Scientist: The target is a DUF3263 domain-containing protein from Microbacterium: MPLTDRDRAILDFEAEWRRHAGAKEEAIRADLALSPARYYQLLGRLIDTTEAQEHDPMLVKRLRRVRDERLATQSRHASPR

The starting antibody Fv, numbered sequentially along each chain, is: VH: QVQLLESGAELARPGASVKLSCKASGYTFTSSFMQWVRQRPGQGLEWIGAILPFSGLIRYSQKFKGKATLTADTSSSTASMQLSSLASEDSAVYYCARLPTLSQYWGQGTSVTVSS VL: DIQMTQSPSSLSASLGGKVTITCKANQDISNLLAWYQHKPGKGPRLLIYYSSNLASGISSRFSGSGSGRDYSFSISNLEPEDAATYYCLQVYNTLRTFGGGTKLEIK

This is the structural model for those sequences.
């Protein structure tokens, strides 16, 4: 499925905000007119698509790595004793 | 490289309308708000409004509701502002700009002169 | 709408000196505030974003600080080229608001 204009806006925002702490959620509202919850829901769907990878392969690679590290951390904390 | 190229200077009579354009290049046009700002001679910067092309969302400063009408044409990556019912106080330089929270890009400005 | 009260409206200062300009918002804007320089015949130039971060290519003589509703901007070691009008801009929501501006003259 081709990226929508909104999809491209989300990916480009995420690339720009890579290293900036604080106020990202306010900036999502101000720059994209999206709630942070909806932004992350849409972003989460996007990072597994071929179209997003073609649009920004470095961003998608990074976001997939961050997700995988988070899941590995959750697995360790959830391990039974 | 991001560029915002504005249309040329306008001379108009009171009561007329003009349409200013701003052609964007160097980024995905639909991905961020296009902002419009004016400066009257000897006055400060005034935010007029903004349009978000991917959603069609438009915002106006209260002062400019009814004065300014914003549109965007995604096929030509061009944003436009129509100013209606021109009066002498509308003589100013008008800028288009991208003003995201982390950066900014400005057009060169379009001079509008309203005289009888 | 968010209102920005910028002060002073004008000031005059000597070369090599330091000036400070303030902006106060009518609500918390979470550091989503920029500072601009504007000279006649040129477009506005971004100096500071996110209240305290220098924009690309901007001298460290410019600085910004603040939080919540109260923000400050300073220029140290004033140079003749610093004569300009300075504006804060709130970028907290989809509406934008400029402060009223501060005209700086260098003596």
């Amino acid at each position: 499925m081709p990226l929508t204009d909104r999809d491209r806006a989300i990916l480009d925002f995420e690339a720009e905000w890579r290293r900036h702490a604080g106020a990202k959620e306010e900036a999502i509202r101000a720059d994209l007119a999206l709630s942070p919850a909806r932004y992350y829901q849409l972003l989460g769907r996007l990072i597994d698509t071929t179209e997003a990878q073609e649009h920004d392969p470095m961003l998608v690679k990074r976001l997939r790595r961050v997700r995988d590290e988070r899941l590995a951390t959750q697995s360790r904390h959830a391990s039974p004793r | 490289q991001v560029q915002l190229l504005e249309s040329g200077a306008e001379l108009a009579r009171p009561g007329a309308s003009v349409k200013l354009s701003c052609k964007a290049s160097g980024y995905t046009f639909t991905s961020s708000f296009m902002q419009w700002v004016r400066q009257r001679p000897g006055q400060g910067l005034e935010w007029i409004g903004a349009i978000l092309p991917f959603s069609g969302l438009i915002r106006y400063s209260q002062k400019f509701k009814g004065k300014a009408t914003l549109t965007a044409d995604t096929s030509s990556s061009t944003a436009s502002m129509q100013l209606s019912s021109l009066a002498s106080e509308d003589s100013a330089v008008y800028y288009c700009a991208r003003l995201p929270t982390l950066s900014q890009y400005w057009g060169q400005g379009t001079s509008v002169t309203v005289s009888s | 709408d968010i209102q920005m009260t910028q002060s002073p409206s004008s000031l005059s200062a000597s070369l090599g000196g330091k000036v400070t300009i303030t902006c106060k918002a009518n609500q918390d804007i979470s550091n989503l505030l920029a500072w601009y320089q504007h000279k006649p015949g040129k477009g506005p130039r971004l100096l500071i974003y996110y209240s305290s971060n220098l924009a690309s290519g901007i001298s460290s003589r410019f600085s910004g600080s603040g939080s919540g509703r109260d923000y400050s901007f300073s220029i140290s070691n004033l140079e003749p080229e610093d004569a300009a009008t300075y504006y804060c801009l709130q970028v907290y929501n989809t509406l934008r608001t400029f402060g009223g501006g501060t005209k700086l003259e260098i003596k």

Where does it sit?

Colleague: On a largely helical, acidic surface. VH covers target Asp5 to Ala9 and Glu16 to His20, VL covers Ala23 and Glu26, and both meet Asp31. All structures and outcomes here are computed predictions, untested by experiment.

Scientist: What about VH L102K/VL Y50D? Leu102 packs against target Glu16, Trp17 and His20, and Tyr50 against Ala23.

Colleague: Predicted affinity is far lower, and the model cannot place the antibody reliably. Charges probably substitute poorly for these packing side chains.

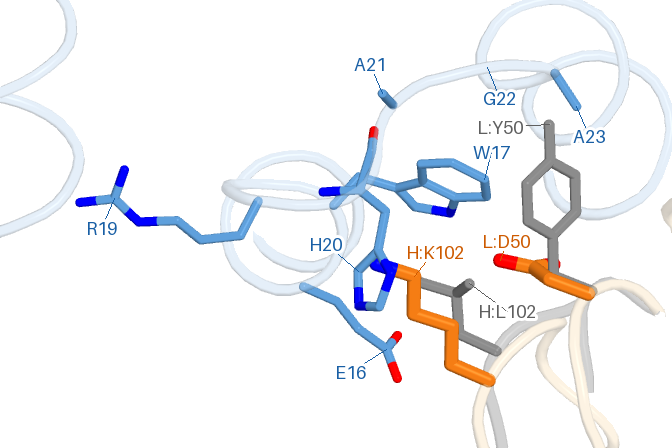
VH L102K/VL Y50D overlaid on the parent pose near target Trp17, His20 and Ala23, with old side chains gray, new ones orange and target residues blue. These views use one predicted model apiece and draw its polar contacts as dashes; the discussion ignores those that don't recur across predictions.

Scientist: And VH F54N/VL S30I? Phe54 lies on target Asp5, Arg6 and Ala9; Ser30 grazes Ala23 and Glu26.

Colleague: Predicted affinity is essentially unchanged. Asn54 loses its hold while Ile30 settles against Ala23 and Glu26, so the effects may cancel.

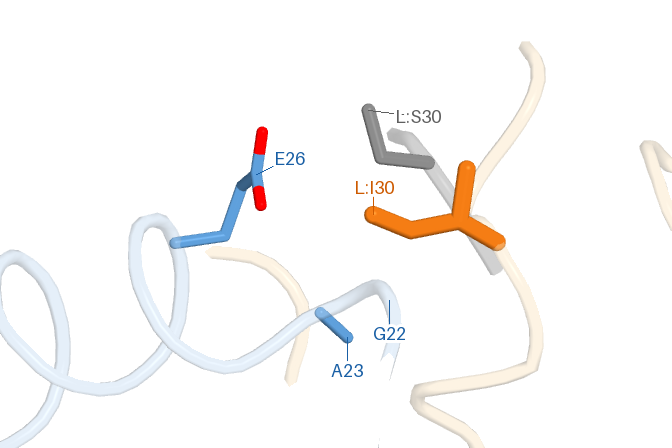
VL S30I beside target Ala23 and Glu26.

Scientist: VH L57Y with VL Y49F/Y50G? Leu57 brushes target Ala33, framework Tyr49 brushes His20, and Tyr50 rests on Ala23.

Colleague: A predicted loss. Tyr57 and Phe49 pack more closely, but Gly50 makes no lasting contact. Losing that ring may outweigh both.

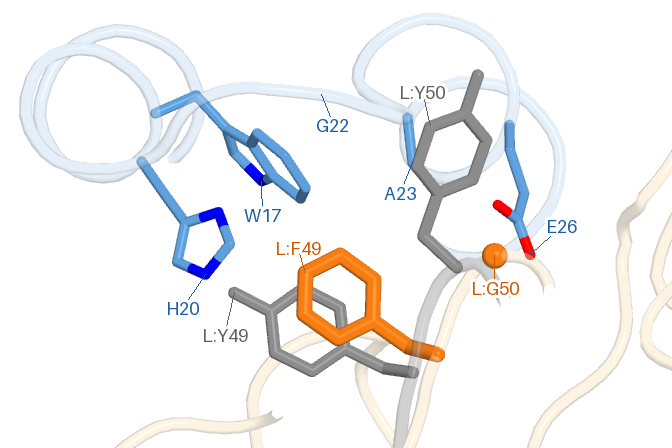
VL Y49F/Y50G near target His20 and Ala23, with the parent overlaid on the new pose.

Scientist: How does VH S31T/P100T fare? Ser31 touches target Ala9, and Pro100 just reaches Asp31.

Colleague: Predicted affinity is higher, and this becomes the parent sequence. Thr31 packs on Asp5 and Arg6, while VH Thr101 gains a hydrogen bond to Trp17. The added methyl at 31 or a loop freed of proline could be responsible.

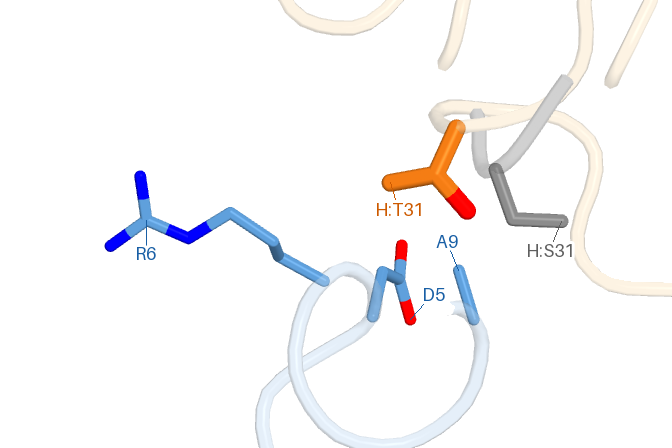
VH S31T near target Asp5, Arg6 and Ala9, with the earlier binder overlaid on the new pose.

Scientist: Consider VH F33I/T100S with VL N53P. Phe33 covers target Asp31 and Ala33, Thr100 grazes Asp31, and Asn53 hydrogen-bonds to His20.

Colleague: This mutant gives a predicted loss. All three new residues make only marginal contact, and VL Tyr50 leaves Ala23. Proline cannot donate the hydrogen bond, which may contribute.

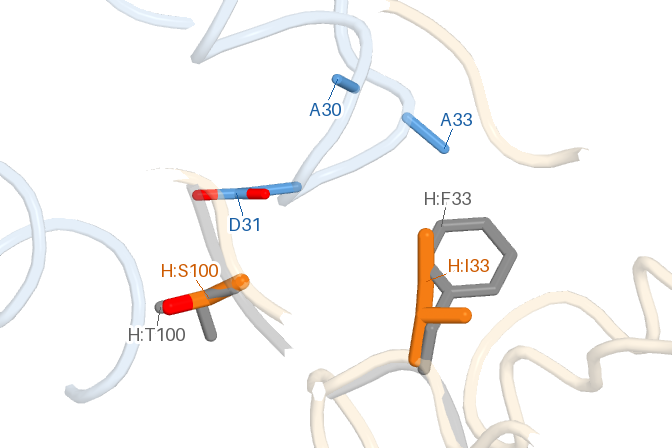
VH F33I/T100S near target Ala30, Asp31 and Ala33.

Scientist: VH T101Y with VL Y50L/T94W? Thr101 hydrogen-bonds to target Trp17 and Asp31. Tyr50 now contacts Trp17, His20, Ala23 and the Ala21 backbone, and Thr94 touches Ala30.

Colleague: The predicted loss is large, with no dependable pose. Two big rings may crowd the interface, and leucine lacks tyrosine's hydroxyl.

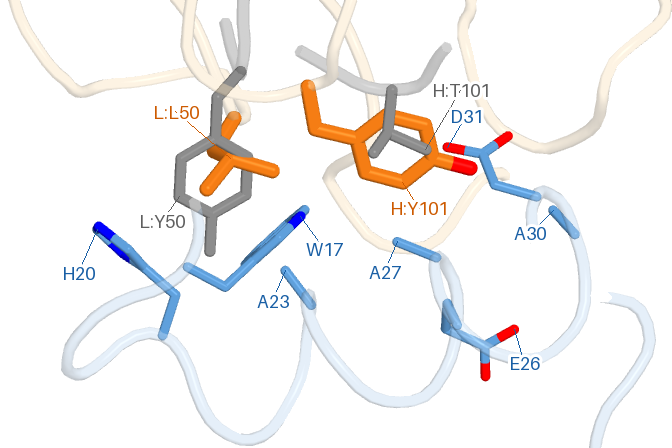
VH T101Y and VL Y50L near target Trp17, His20 and Asp31.

Scientist: What happens with VH L102M/S103F? Leu102 sits against target Glu16, Trp17 and His20; Ser103 skims Glu16.

Colleague: Predicted affinity is lower. Met102 additionally reaches Phe13 and Phe103 packs on Glu16, but neighbouring binder residues lose contacts with Trp17 and His20. The bulk may displace them.

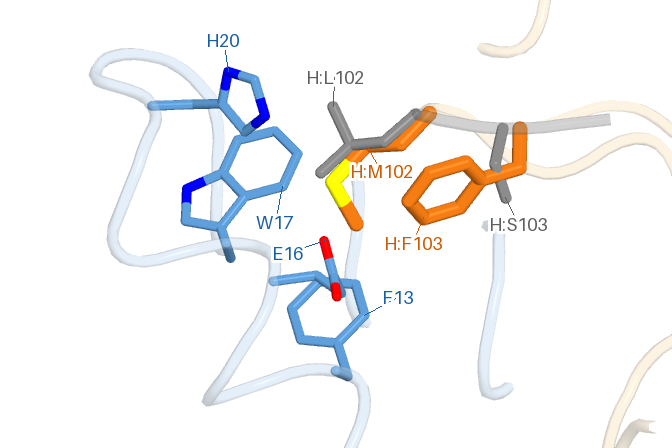
VH L102M/S103F near target Phe13, Glu16, Trp17 and His20.

Scientist: And VL L32R/Y49P/R96S? Leu32 contacts target Trp17, Ala23 and Glu26, Tyr49 brushes His20, and Arg96 forms a salt bridge with Asp31.

Colleague: Predicted affinity is much lower, and no reliable complex emerges. Losing the salt bridge is one plausible cause; a framework proline is another.

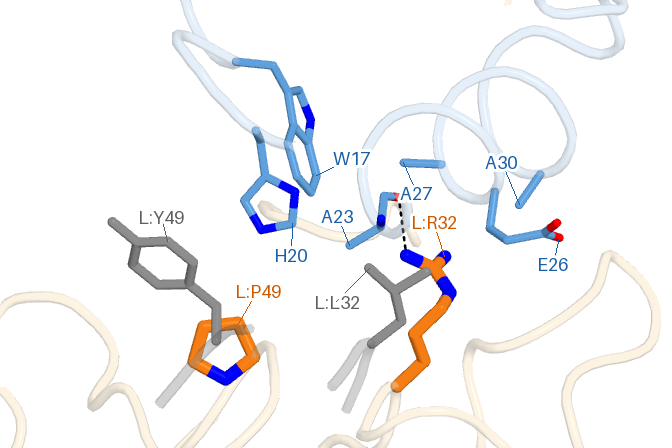
VL L32R/Y49P near target Trp17, His20, Ala23 and Glu26.

Scientist: VH L99I/T101A? Leu99 has no stable contact. Thr101 packs on target Ala27 and hydrogen-bonds to Trp17 and Asp31.

Colleague: A predicted gain, so both mutations enter the parent sequence. Ala101 packs on Trp17 and keeps the backbone hydrogen bond to Asp31, which Ile99 grazes and VH Thr100 now packs against. The hydroxyl at 101 seems dispensable, and a smaller residue may seat the loop better.

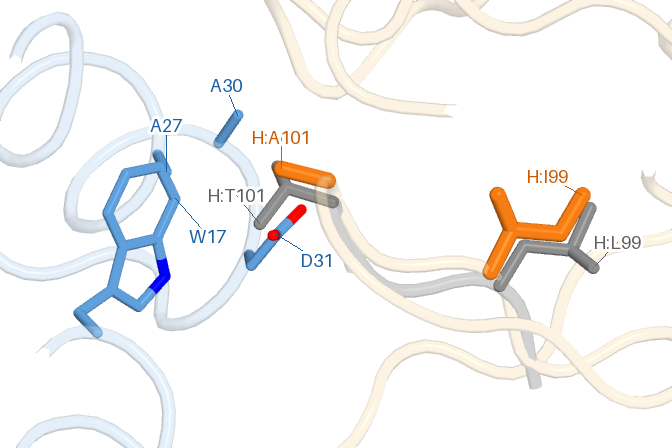
VH L99I/T101A near target Trp17, Ala27 and Asp31.

Scientist: What of VH T30P/S32Y/F33A? Thr30 hydrogen-bonds to target Asp5, Ser32 makes no regular contact, and Phe33 covers Asp31 and Ala33.

Colleague: Predicted affinity is higher, making this the parent sequence. Pro30 packs on Asp5, Tyr32 skims Asp12 and Glu16, and Ala33 stands clear. VH Leu52 regains target Leu32, and VH Phe54 gains Asp5 and Arg6. The loops may settle better, though no single mutation can be credited.

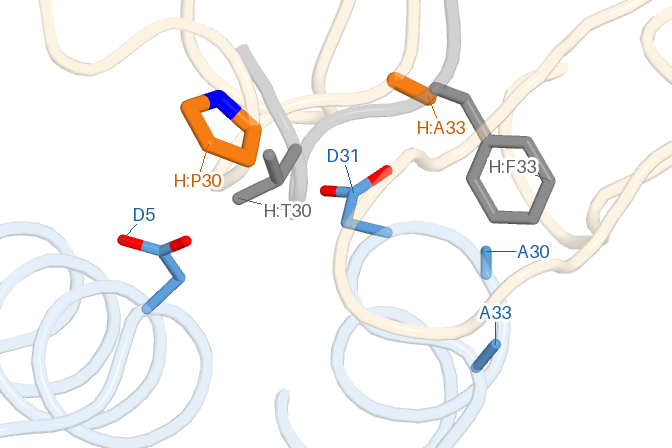
VH T30P/F33A near target Asp5, Asp31 and Ala33.

Scientist: How about VH T31S/F54Y/L102K? Thr31 contacts target Asp5, Arg8 and Ala9; Phe54 contacts Asp5, Arg6, Ala9 and Leu32; Leu102 contacts Glu16, Trp17 and His20.

Colleague: The result is a predicted loss. All three gain hydrogen bonds: Ser31, Tyr54 and Lys102 to the backbones of Asp5, Leu32 and Glu16, respectively. Those may not repay the reduced packing and the cost of stripping water from polar groups.

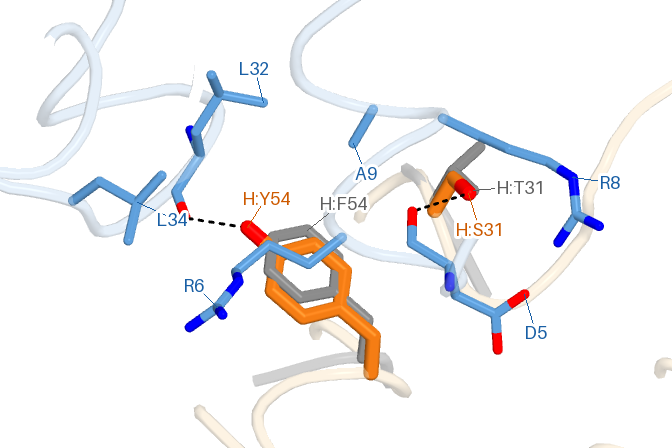
VH T31S/F54Y near target Asp5, Arg6, Ala9 and Leu32.

Scientist: VH T31L/Y32L/T100R? Thr31 lies on target Asp5, Arg8 and Ala9, Tyr32 skims Asp12 and Glu16, and Thr100 meets Asp31.

Colleague: Predicted affinity is far lower. Leu31 loses contact, VH Leu32 packs on Asp5 and Ala9, and Arg100 touches Asp31 without a salt bridge. VH Ala101 also leaves Trp17, suggesting that the loops are displaced.

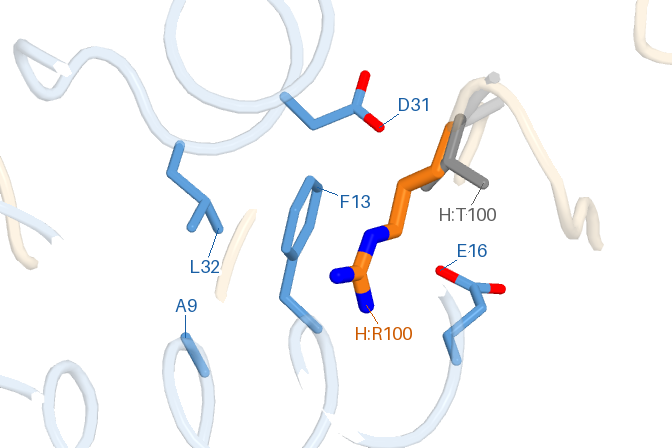
VH T100R near target Glu16, Asp31 and Leu32.

Scientist: And VH P30K/L52F/L102I? Pro30 touches target Asp5, Leu52 touches Leu32, and Leu102 touches Glu16, Trp17 and His20.

Colleague: A large predicted loss. Lys30 forms a salt bridge with Asp5, Phe52 shifts to Ala33, and Ile102 keeps leucine's partners. The contacts don't readily explain so large a drop.

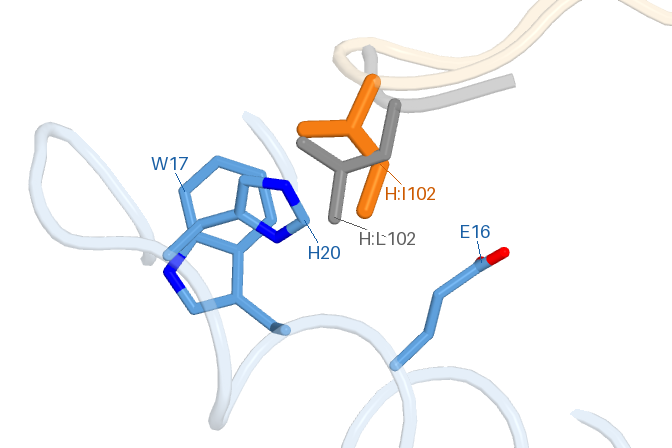
VH L102I against target Glu16, Trp17 and His20.

Scientist: What about VH Y32A/VL L32F? Tyr32 only skims target Asp12 and Glu16, while VL Leu32 packs on Ala23 and Glu26.

Colleague: Here predicted affinity is much lower. Phe32 adds Ala27, but VH Ala32 makes no lasting contact and VH Thr31 leaves Asp5. Tyrosine may support its loop, or phenylalanine may fit poorly.

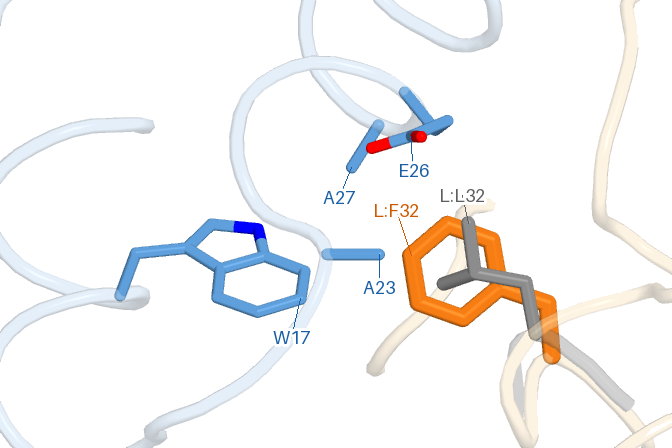
VL L32F near target Ala23, Glu26 and Ala27.

Scientist: VH F54M/VL T94V? Phe54 spans target Asp5, Arg6, Ala9 and Leu32; Thr94 rests on Ala30.

Colleague: Predicted affinity holds about level, and the parent sequence stays. Met54 keeps the same partners, while Val94 only brushes Ala30. A flexible hydrophobic side chain apparently can replace the ring.

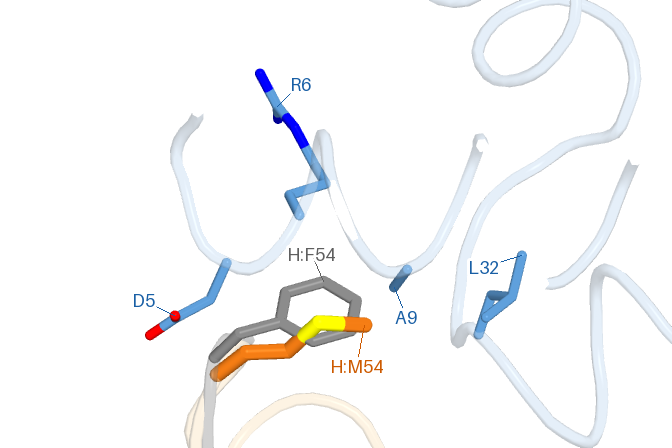
VH F54M against target Asp5, Arg6, Ala9 and Leu32.

Scientist: And VH F54M/L57F with VL Y92F? Phe54 spans that same patch, Leu57 packs on target Ala33, and Tyr92 on Glu26.

Colleague: There is no clear predicted change. Met54 misses Leu32, but both new phenylalanines keep their partners, suggesting that Tyr92's hydroxyl adds little.

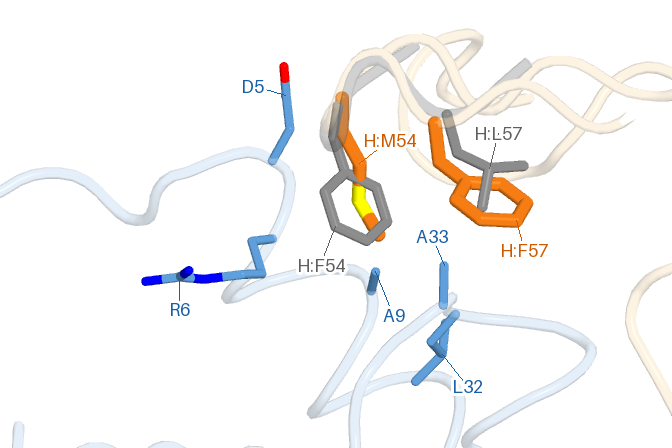
VH F54M/L57F near target Arg6, Leu32 and Ala33.

Scientist: VL L32Y/R96Y? Leu32 lies on target Ala23 and Glu26, and Arg96 pairs with Asp31.

Colleague: The predicted loss is large, and the pose becomes uncertain. Tyrosine cannot supply the charge at 96 and may be too bulky at 32.

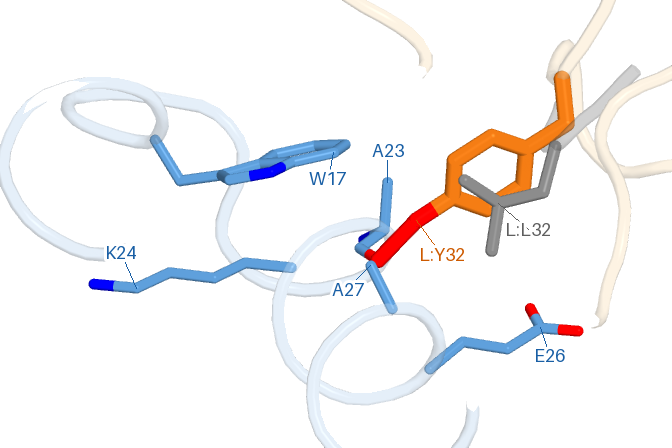
VL L32Y near target Trp17, Ala23 and Glu26.

Scientist: What about VH T100V with VL S30F/R96Q? Thr100 packs on target Asp31, Ser30 grazes Ala23 and Glu26, and Arg96 makes the salt bridge to Asp31.

Colleague: Predicted affinity is far lower, without a trustworthy pose. Every mutant replacing Arg96 behaves this way, implicating its charge, although each carries other mutations.

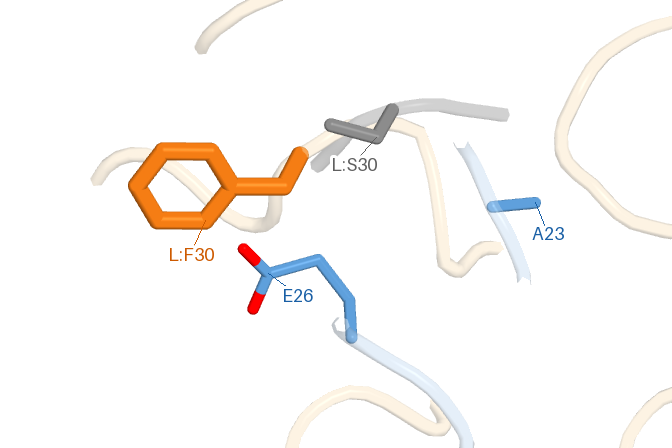
VL S30F near target Ala23 and Glu26.

Scientist: Which design comes out best?

Colleague: The one carrying VH T30P/S31T/S32Y/F33A/L99I/P100T/T101A, with VL unchanged. Its modelled interface is confident and its predicted affinity far above the start: VH: QVQLLESGAELARPGASVKLSCKASGYTFPTYAMQWVRQRPGQGLEWIGAILPFSGLIRYSQKFKGKATLTADTSSSTASMQLSSLASEDSAVYYCARITALSQYWGQGTSVTVSS VL: DIQMTQSPSSLSASLGGKVTITCKANQDISNLLAWYQHKPGKGPRLLIYYSSNLASGISSRFSGSGSGRDYSFSISNLEPEDAATYYCLQVYNTLRTFGGGTKLEIK

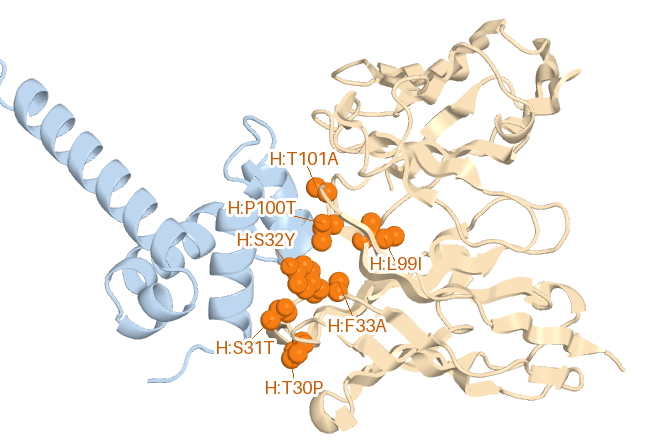
The final complex, with the target pale blue, the binder pale orange and side chains differing from the start as orange spheres.

Scientist: So what does this target want?

Colleague: The predictions favor meeting target Asp31 with VL Arg96 and the backbone of a small residue at VH 101, beside Thr100. Around target Trp17, His20 and Ala23, they favor VH Leu102 and VL Leu32 for packing, with VL Tyr50 and Asn53 supplying hydrogen bonds. Near target Asp5 to Ala9 and Leu32, they favor VH Pro30, Thr31 and Leu52, with Tyr32 alongside and phenylalanine or methionine at 54.

They argue against removing VL Arg96 or Tyr50, enlarging VL 32 or VH 101, and adding positive charges merely because the surface is acidic. Since the mutations come in groups, these preferences for individual positions remain inferences.